# Tuning a minibinder against a Variovorax NTF2 family protein

The target is a nuclear transport factor 2 (NTF2) family protein from Variovorax, or possibly one domain of it: MPENFEARTERAPDADKAAVIAADDARLAAMCGNDLHALGQLLDDGLSYCHSTGAVEDKSQYLDALRSGRVKYVSMQRDIAHLGRWGACAVMQGTVGVTAEVAGQPYRTRAAFTATWVETHGAWRMAAWQATPSTHA

The starting binder is a helical protein of 80 residues: SPEEREKRRLLREAERLLKEYVRPAMQIYFSQGAKAANGAIDKAEEFVARFKELMRNPDIEKSRELIRMLREGIEEAKKQ

Here is the predicted structure of the unmutated complex.
Amino acid sequence: MPENFEARTERAPDADKAAVIAADDARLAAMCGNDLHALGQLLDDGLSYCHSTGAVEDKSQYLDALRSGRVKYVSMQRDIAHLGRWGACAVMQGTVGVTAEVAGQPYRTRAAFTATWVETHGAWRMAAWQATPSTHA
Amino acid sequence: SPEEREKRRLLREAERLLKEYVRPAMQIYFSQGAKAANGAIDKAEEFVARFKELMRNPDIEKSRELIRMLREGIEEAKKQ
Repeated sequence: MPENFEARTERAPDADKAAVIAADDARLAAMCGNDLHALGQLLDDGLSYCHSTGAVEDKSQYLDALRSGRVKYVSMQRDIAHLGRWGACAVMQGTVGVTAEVAGQPYRTRAAFTATWVETHGAWRMAAWQATPSTHA
Repeated sequence: SPEEREKRRLLREAERLLKEYVRPAMQIYFSQGAKAANGAIDKAEEFVARFKELMRNPDIEKSRELIRMLREGIEEAKKQ
């Protein structure tokens, strides 16, 4: 299990938090692999994806934007600053860096984020995303 | 030759301007979403296709035209 973000004498996340982190790792891998089927399984049908300016996309709009392949996610780095769980709901906060490619041209960006995950039918799915641009670590 | 040096110079300038043109389109994409950015991405794809053709078949006048179009697009983006 990849536990690359927070080194502790002993603190692997408990099993509930580990499952959420694994789901988010899978989401990042699906983004970078352009695997929209896998990505769709990791997004709640009620997804609200809020961009840093307040513009909101639902699940179908978000996936349609990615389906074109016009923006390629070359790599992503994510650091988790906070992860809490309350029953079937988890809230993850941290920073994410994206290296993207559009029309063969590189673009890099970083954001602070809050993501809400819900567990349905034994699987964790992202139900909300909010980002704010960040140039700091 | 002078002509070949000018062709290479123009291709380097066009490539530099392509990078500058794409930046605001991607800022819109990541801050507002794909729908807001689609028009700018359409233009970026058109310019890259023209640039790729010029890399295969360099041409001074077509390179100057592409550079002019890129500069106009960059200036237009600054006024938004």

The binder's first two helices lie across the target's strand residues V98 to T109, a stretch taking in A65, R70, V71 and Y73, and the loop at T53. All structures and outcomes here come from computation and may not match real binding. Changes always refer to binder residues, and each trial builds on the best design so far.

## Helix 2 and the end of helix 1

Trial 1: should A34G and D42E be made in helix 2, recognition of the target is predicted to deteriorate sharply. Beforehand, A34 rests on the target's A65 and D42 forms a salt bridge with its R70. Afterwards, the binder has no reliable placement. Glycine removes a methyl group and loosens helices, while glutamate extends the charge's reach, so either could be responsible.

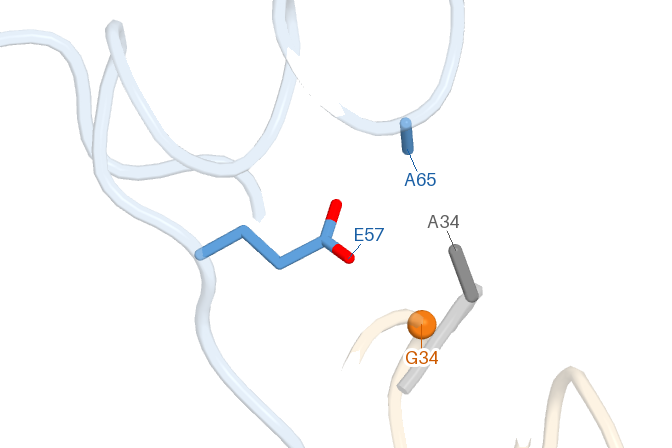
A34G near target E57 and A65, with the variant laid onto the earlier pose (old side chain gray, new orange, target residues blue). The close-ups each come from a single predicted structure, whose polar contacts are dashed; only those that persist from model to model count as bonds in the text.

Trial 2: modelling I41D with D42E suggests much poorer binding. I41, in helix 2, lies against the target's R70 and V102, and with both changes no convincing complex forms. Putting a charge into that greasy contact is probably costly, although D42E is common to both trials and cannot be cleared.

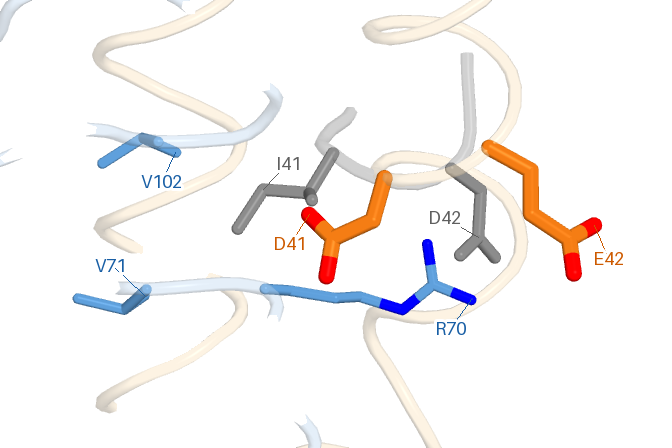
I41D and D42E with target R70, V71 and V102.

Trial 3: the binder with Q32K, at the end of helix 1, should bind more avidly than the starting design. Glutamine and lysine both lean on the target's T53, so the contacts do not explain the gain. Q32K is kept.

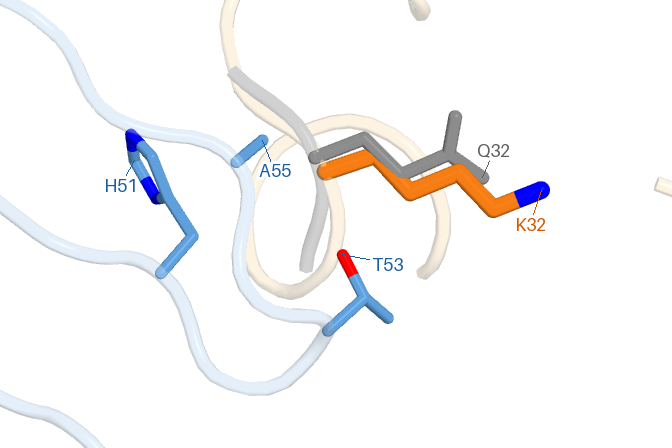
Q32K with target H51, T53 and A55.

Trial 4: V48P leaves a far weaker predicted binder. V48 touches the target's A103 from helix 2, whereas the proline variant finds no dependable pose. Proline lacks a backbone NH and likely distorts the helix.

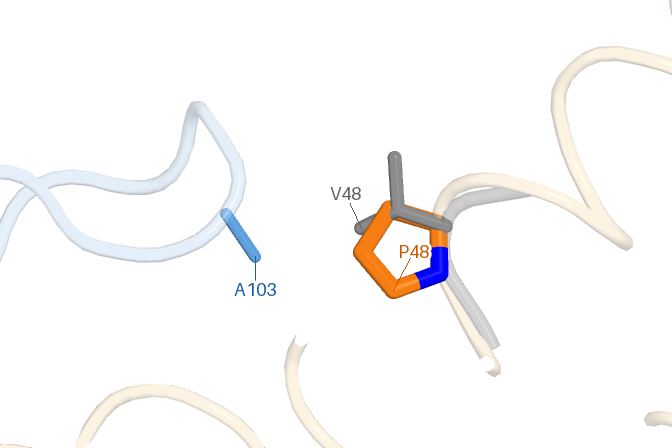
V48P near target A103, with the variant laid onto the earlier pose.

## Around the target's strands

Trial 5: the binder bearing F30Y and A34L is predicted to fall far short of the best design so far. F30, in helix 1, sits among the target's Y73, V98, A100, Y107 and T109. Tyrosine keeps only Y107 and T109 of these and adds a backbone hydrogen bond to H51. L34 reaches R70 as well as A65, and the binder's Y29 gains a hydrogen bond to Y73. The hydroxyl may suit this largely nonpolar pocket badly, but the pair cannot be separated here.

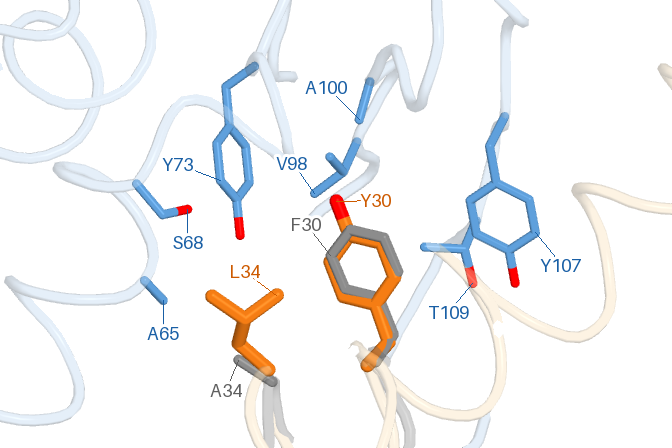
F30Y and A34L with target A65, S68, Y73, V98, A100, Y107 and T109.

Trial 6: with F30W, the modelled complex seems more loosely bound. Tryptophan holds the same neighbours except A100 and gains the backbone bond to H51, while the binder's Q27 leaves Y107. Tyrosine and tryptophan are both larger and more polar than phenylalanine, which seems the better fit.

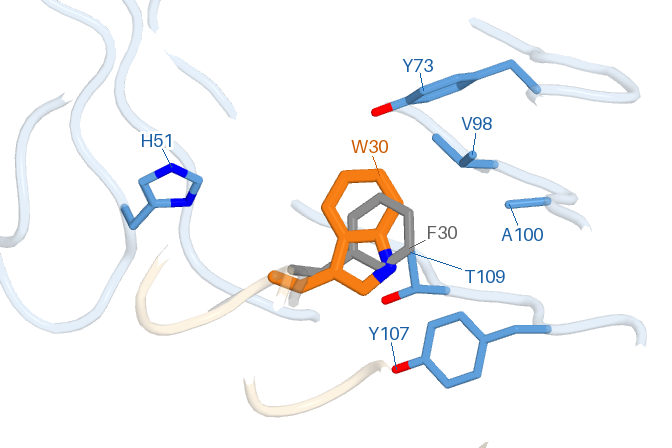
F30W with target H51, Y73, V98, A100, Y107 and T109.

Trial 7: should K19Q and P24A be made in helix 1, recognition is expected to improve. K19 only grazes the target's Q105, and neither Q19 nor either residue at 24 makes a lasting contact. Removing a mid-helix proline could steady the helix, though that change is not isolated. Both carry forward.

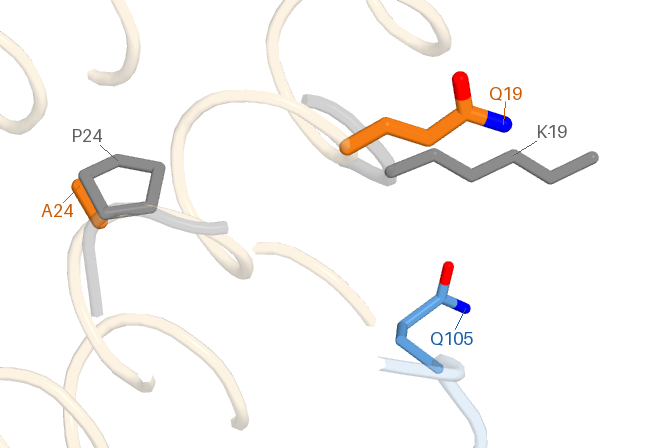
K19Q and P24A with target Q105.

Trial 8: modelling A44L, in helix 2, suggests better binding. Alanine hardly reaches the target's A103, while leucine settles against both V102 and A103, plausibly filling spare nonpolar space. The binder's Y29 also gains a hydrogen bond to Y73, and its S31 a backbone bond with S52, though Q27 loses Y107 and F30 loses A100. A44L stays.

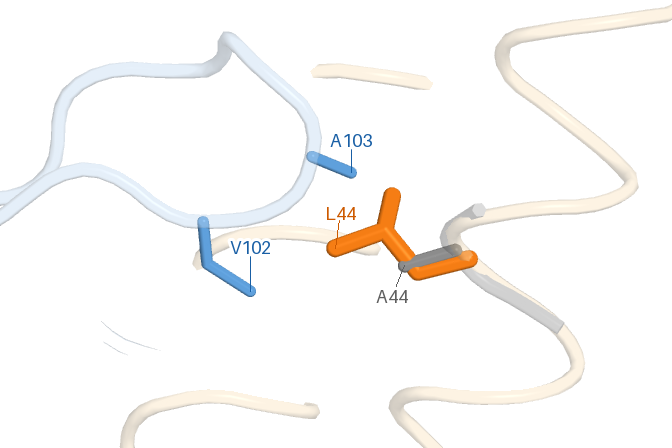
A44L with target V102 and A103.

Trial 9: the binder with V22Y, in helix 1, should bind far less avidly than the best design so far. Valine touches the target's Q105. Tyrosine spreads over V102, Q105, P106 and Y107 and hydrogen bonds to the backbone of Q105 and P106. However, the binder's R23 loses Y107, and both hydrogen bonds gained in trial 8 disappear. The large ring probably wins its local contacts by shifting the whole helix.

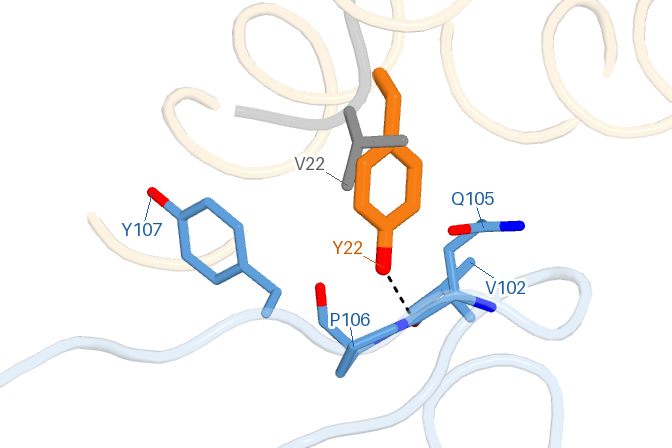
V22Y with target V102, Q105, P106 and Y107.

## The rim and the S52–T53 loop

Trial 10: Q19K in helix 1 with G73A in helix 3 leaves a predicted binder of about equal strength. Neither position holds onto the target before or after. Restoring lysine at no apparent cost hints that P24A mattered more in trial 7. Neither change is kept.

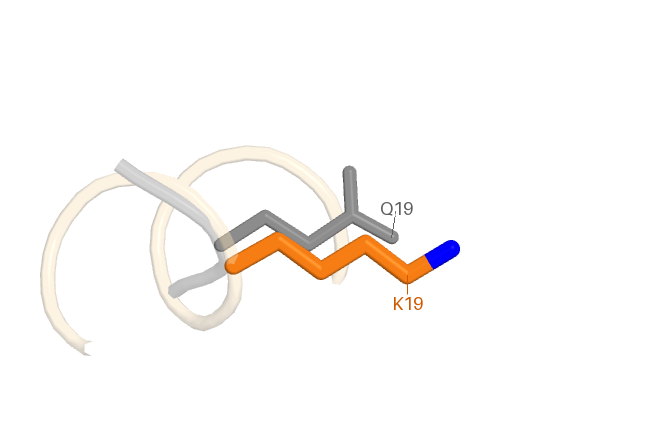
Q19K, with no target residue near enough to draw.

Trial 11: the binder bearing G33S and I41F is predicted to perform much like the best design so far. Position 33, in the loop between helices 1 and 2, brushes the target's H51 and E57 either way. F41 adds V71 to isoleucine's R70 and V102. The binder's V22 gains Y107, while F30 gains a backbone bond to H51 and loses V98. Position 41 seems to tolerate a larger hydrophobe, but the pair is not adopted.

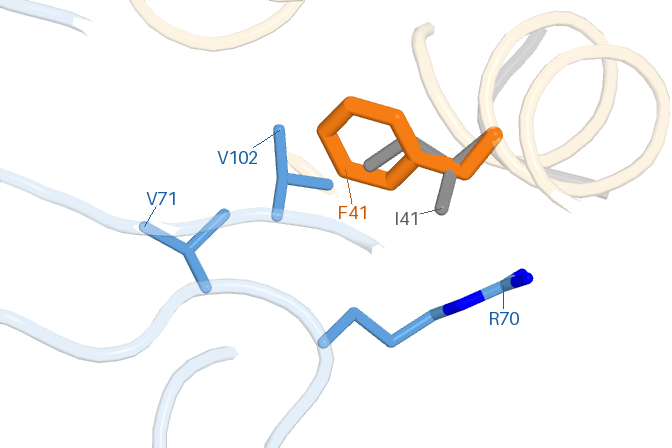
I41F with target R70, V71 and V102.

Trial 12: with S31D and A34L, the modelled complex seems more tightly bound. S31, near the end of helix 1, already bonds through its backbone to the target's S52 and T53. Aspartate preserves this, adds a side-chain hydrogen bond to S52 and nestles against T53, a natural fit for a short acceptor beside a hydroxyl-bearing loop. L34 covers R70 as well as A65.

Elsewhere, the binder's V22 meets Y107, Y29 presses on Y73 and N38 hydrogen bonds to R70, while K32 slips from T53. Both changes are kept, and neither can claim the gain alone. Since L34 is acceptable here, F30Y becomes the likelier cause in trial 5.

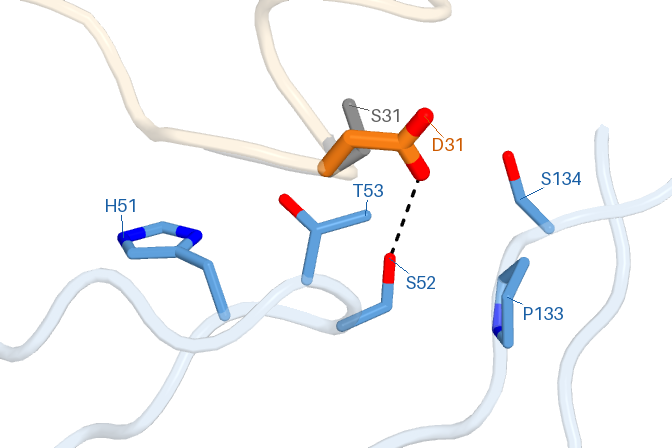
S31D with target H51, S52, T53, P133 and S134.

## Facing V102 to Y107

Trial 13: should M26R be made, recognition is predicted to deteriorate severely. M26 reaches from helix 1 in among the target's V71, V102 and Y107, and with arginine the model cannot settle on a pose. Burying a charge among those nonpolar groups is the likely problem.

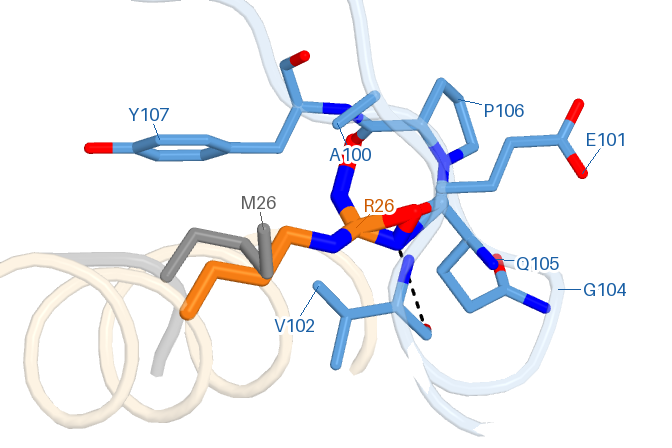
M26R with target A100, V102, Q105 and Y107.

Trial 14: modelling V48F suggests poorer binding. By now this helix 2 valine rests on the target's Q105, and phenylalanine does the same. The ring finds no new partner, and the contacts leave the drop unexplained.

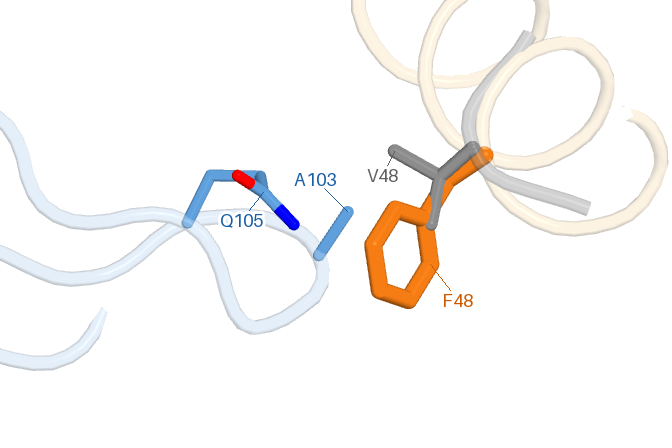
V48F with target A103 and Q105.

Trial 15: the binder with V22S should bind less avidly than the best design so far. Valine touches the target's Q105 and Y107, but serine keeps only Q105, and a new hydrogen bond from the binder's Q27 to Y107 does not compensate. Taken with V22Y, this suggests a spot for a compact hydrophobe.

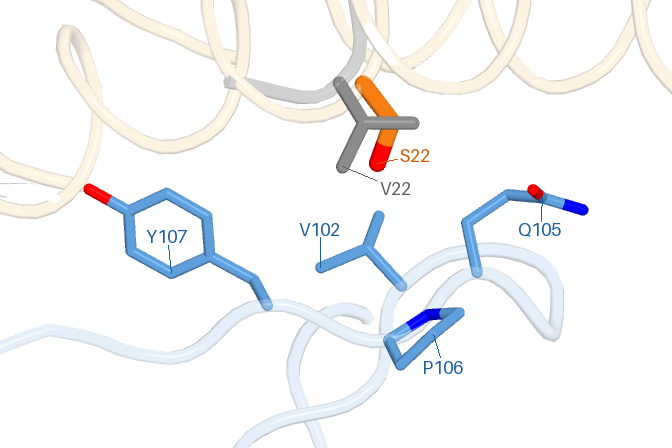
V22S with target V102, Q105, P106 and Y107.

## Beside R70 and T53

Trial 16: N38S, in helix 2, leaves an about equally good binder in the prediction. Asparagine makes side-chain and backbone hydrogen bonds to the target's R70, which serine scarcely touches. Those bonds appear dispensable, perhaps because the binder's D42 and E45 also engage R70. N38 remains.

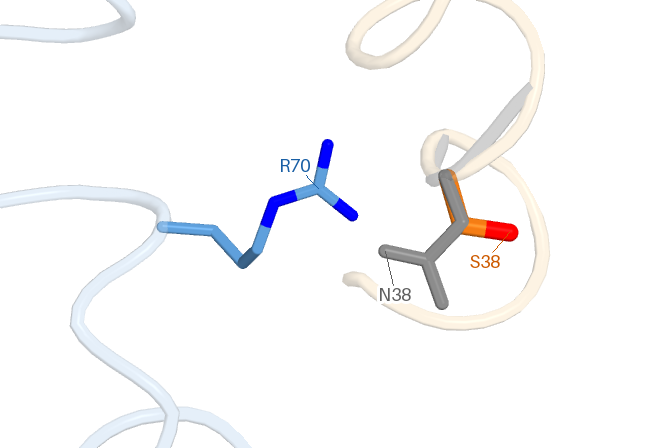
N38S with target R70.

Trial 17: the binder bearing D31P and K32Y, at the end of helix 1, is predicted to do far worse than the best design so far. D31 is bonded to the target's S52 and T53, and K32 skims H51, T53 and A55. Neither replacement keeps a stable contact, and the binder's Y29 stops packing against Y73. Proline's constrained backbone and missing carboxylate could undo the loop pairing, though tyrosine may contribute.

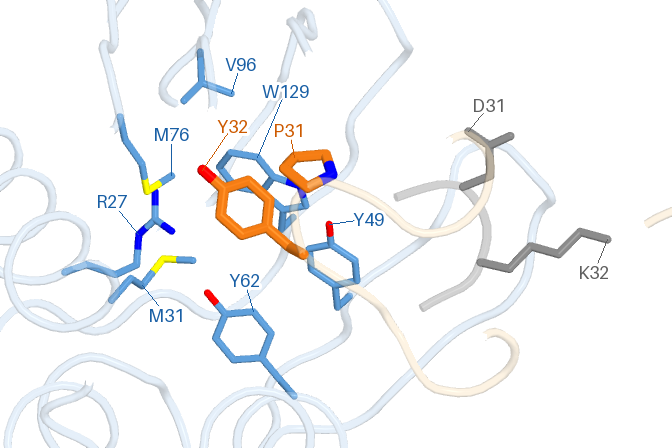
D31P and K32Y, with the old binder laid onto the new pose, near target R27, M31, Y49, Y62 and W129.

## What the target wants

The best design overall comes from trial 12 and carries K19Q, P24A, S31D, Q32K, A34L and A44L: SPEEREKRRLLREAERLLQEYVRAAMQIYFDKGLKAANGAIDKLEEFVARFKELMRNPDIEKSRELIRMLREGIEEAKKQ

Its interface is modelled with confidence, and it is predicted to bind far better than the starting design.

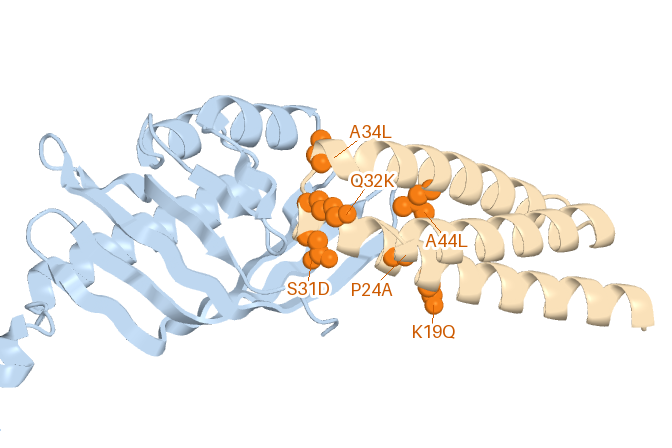
The final complex, with the target pale blue, the binder pale orange and side chains that differ from the start as orange spheres.

The predictions favor a snug nonpolar face on the binder. That means compact V22 by the target's Q105 and Y107, M26 among V71, V102 and Y107, and F30 against Y73, Y107 and T109. On helix 2, they favor leucine at 44 over V102 and A103, a hydrophobe at 41 and valine at 48, with L34 accommodated by A65 and R70.

Around that face, the favored design pairs D31 with the target's S52 and T53, keeps lysine at 32, bonds Y29 to Y73 and sets acidic D42 and E45 against R70. Position 38 looks more forgiving.

The predictions argue against charge at 26 and probably 41, larger rings at 22, 30 and 48, serine at 22, and proline at 48 and probably 31. Extra contacts appear to help only when the rest of the binder stays well seated.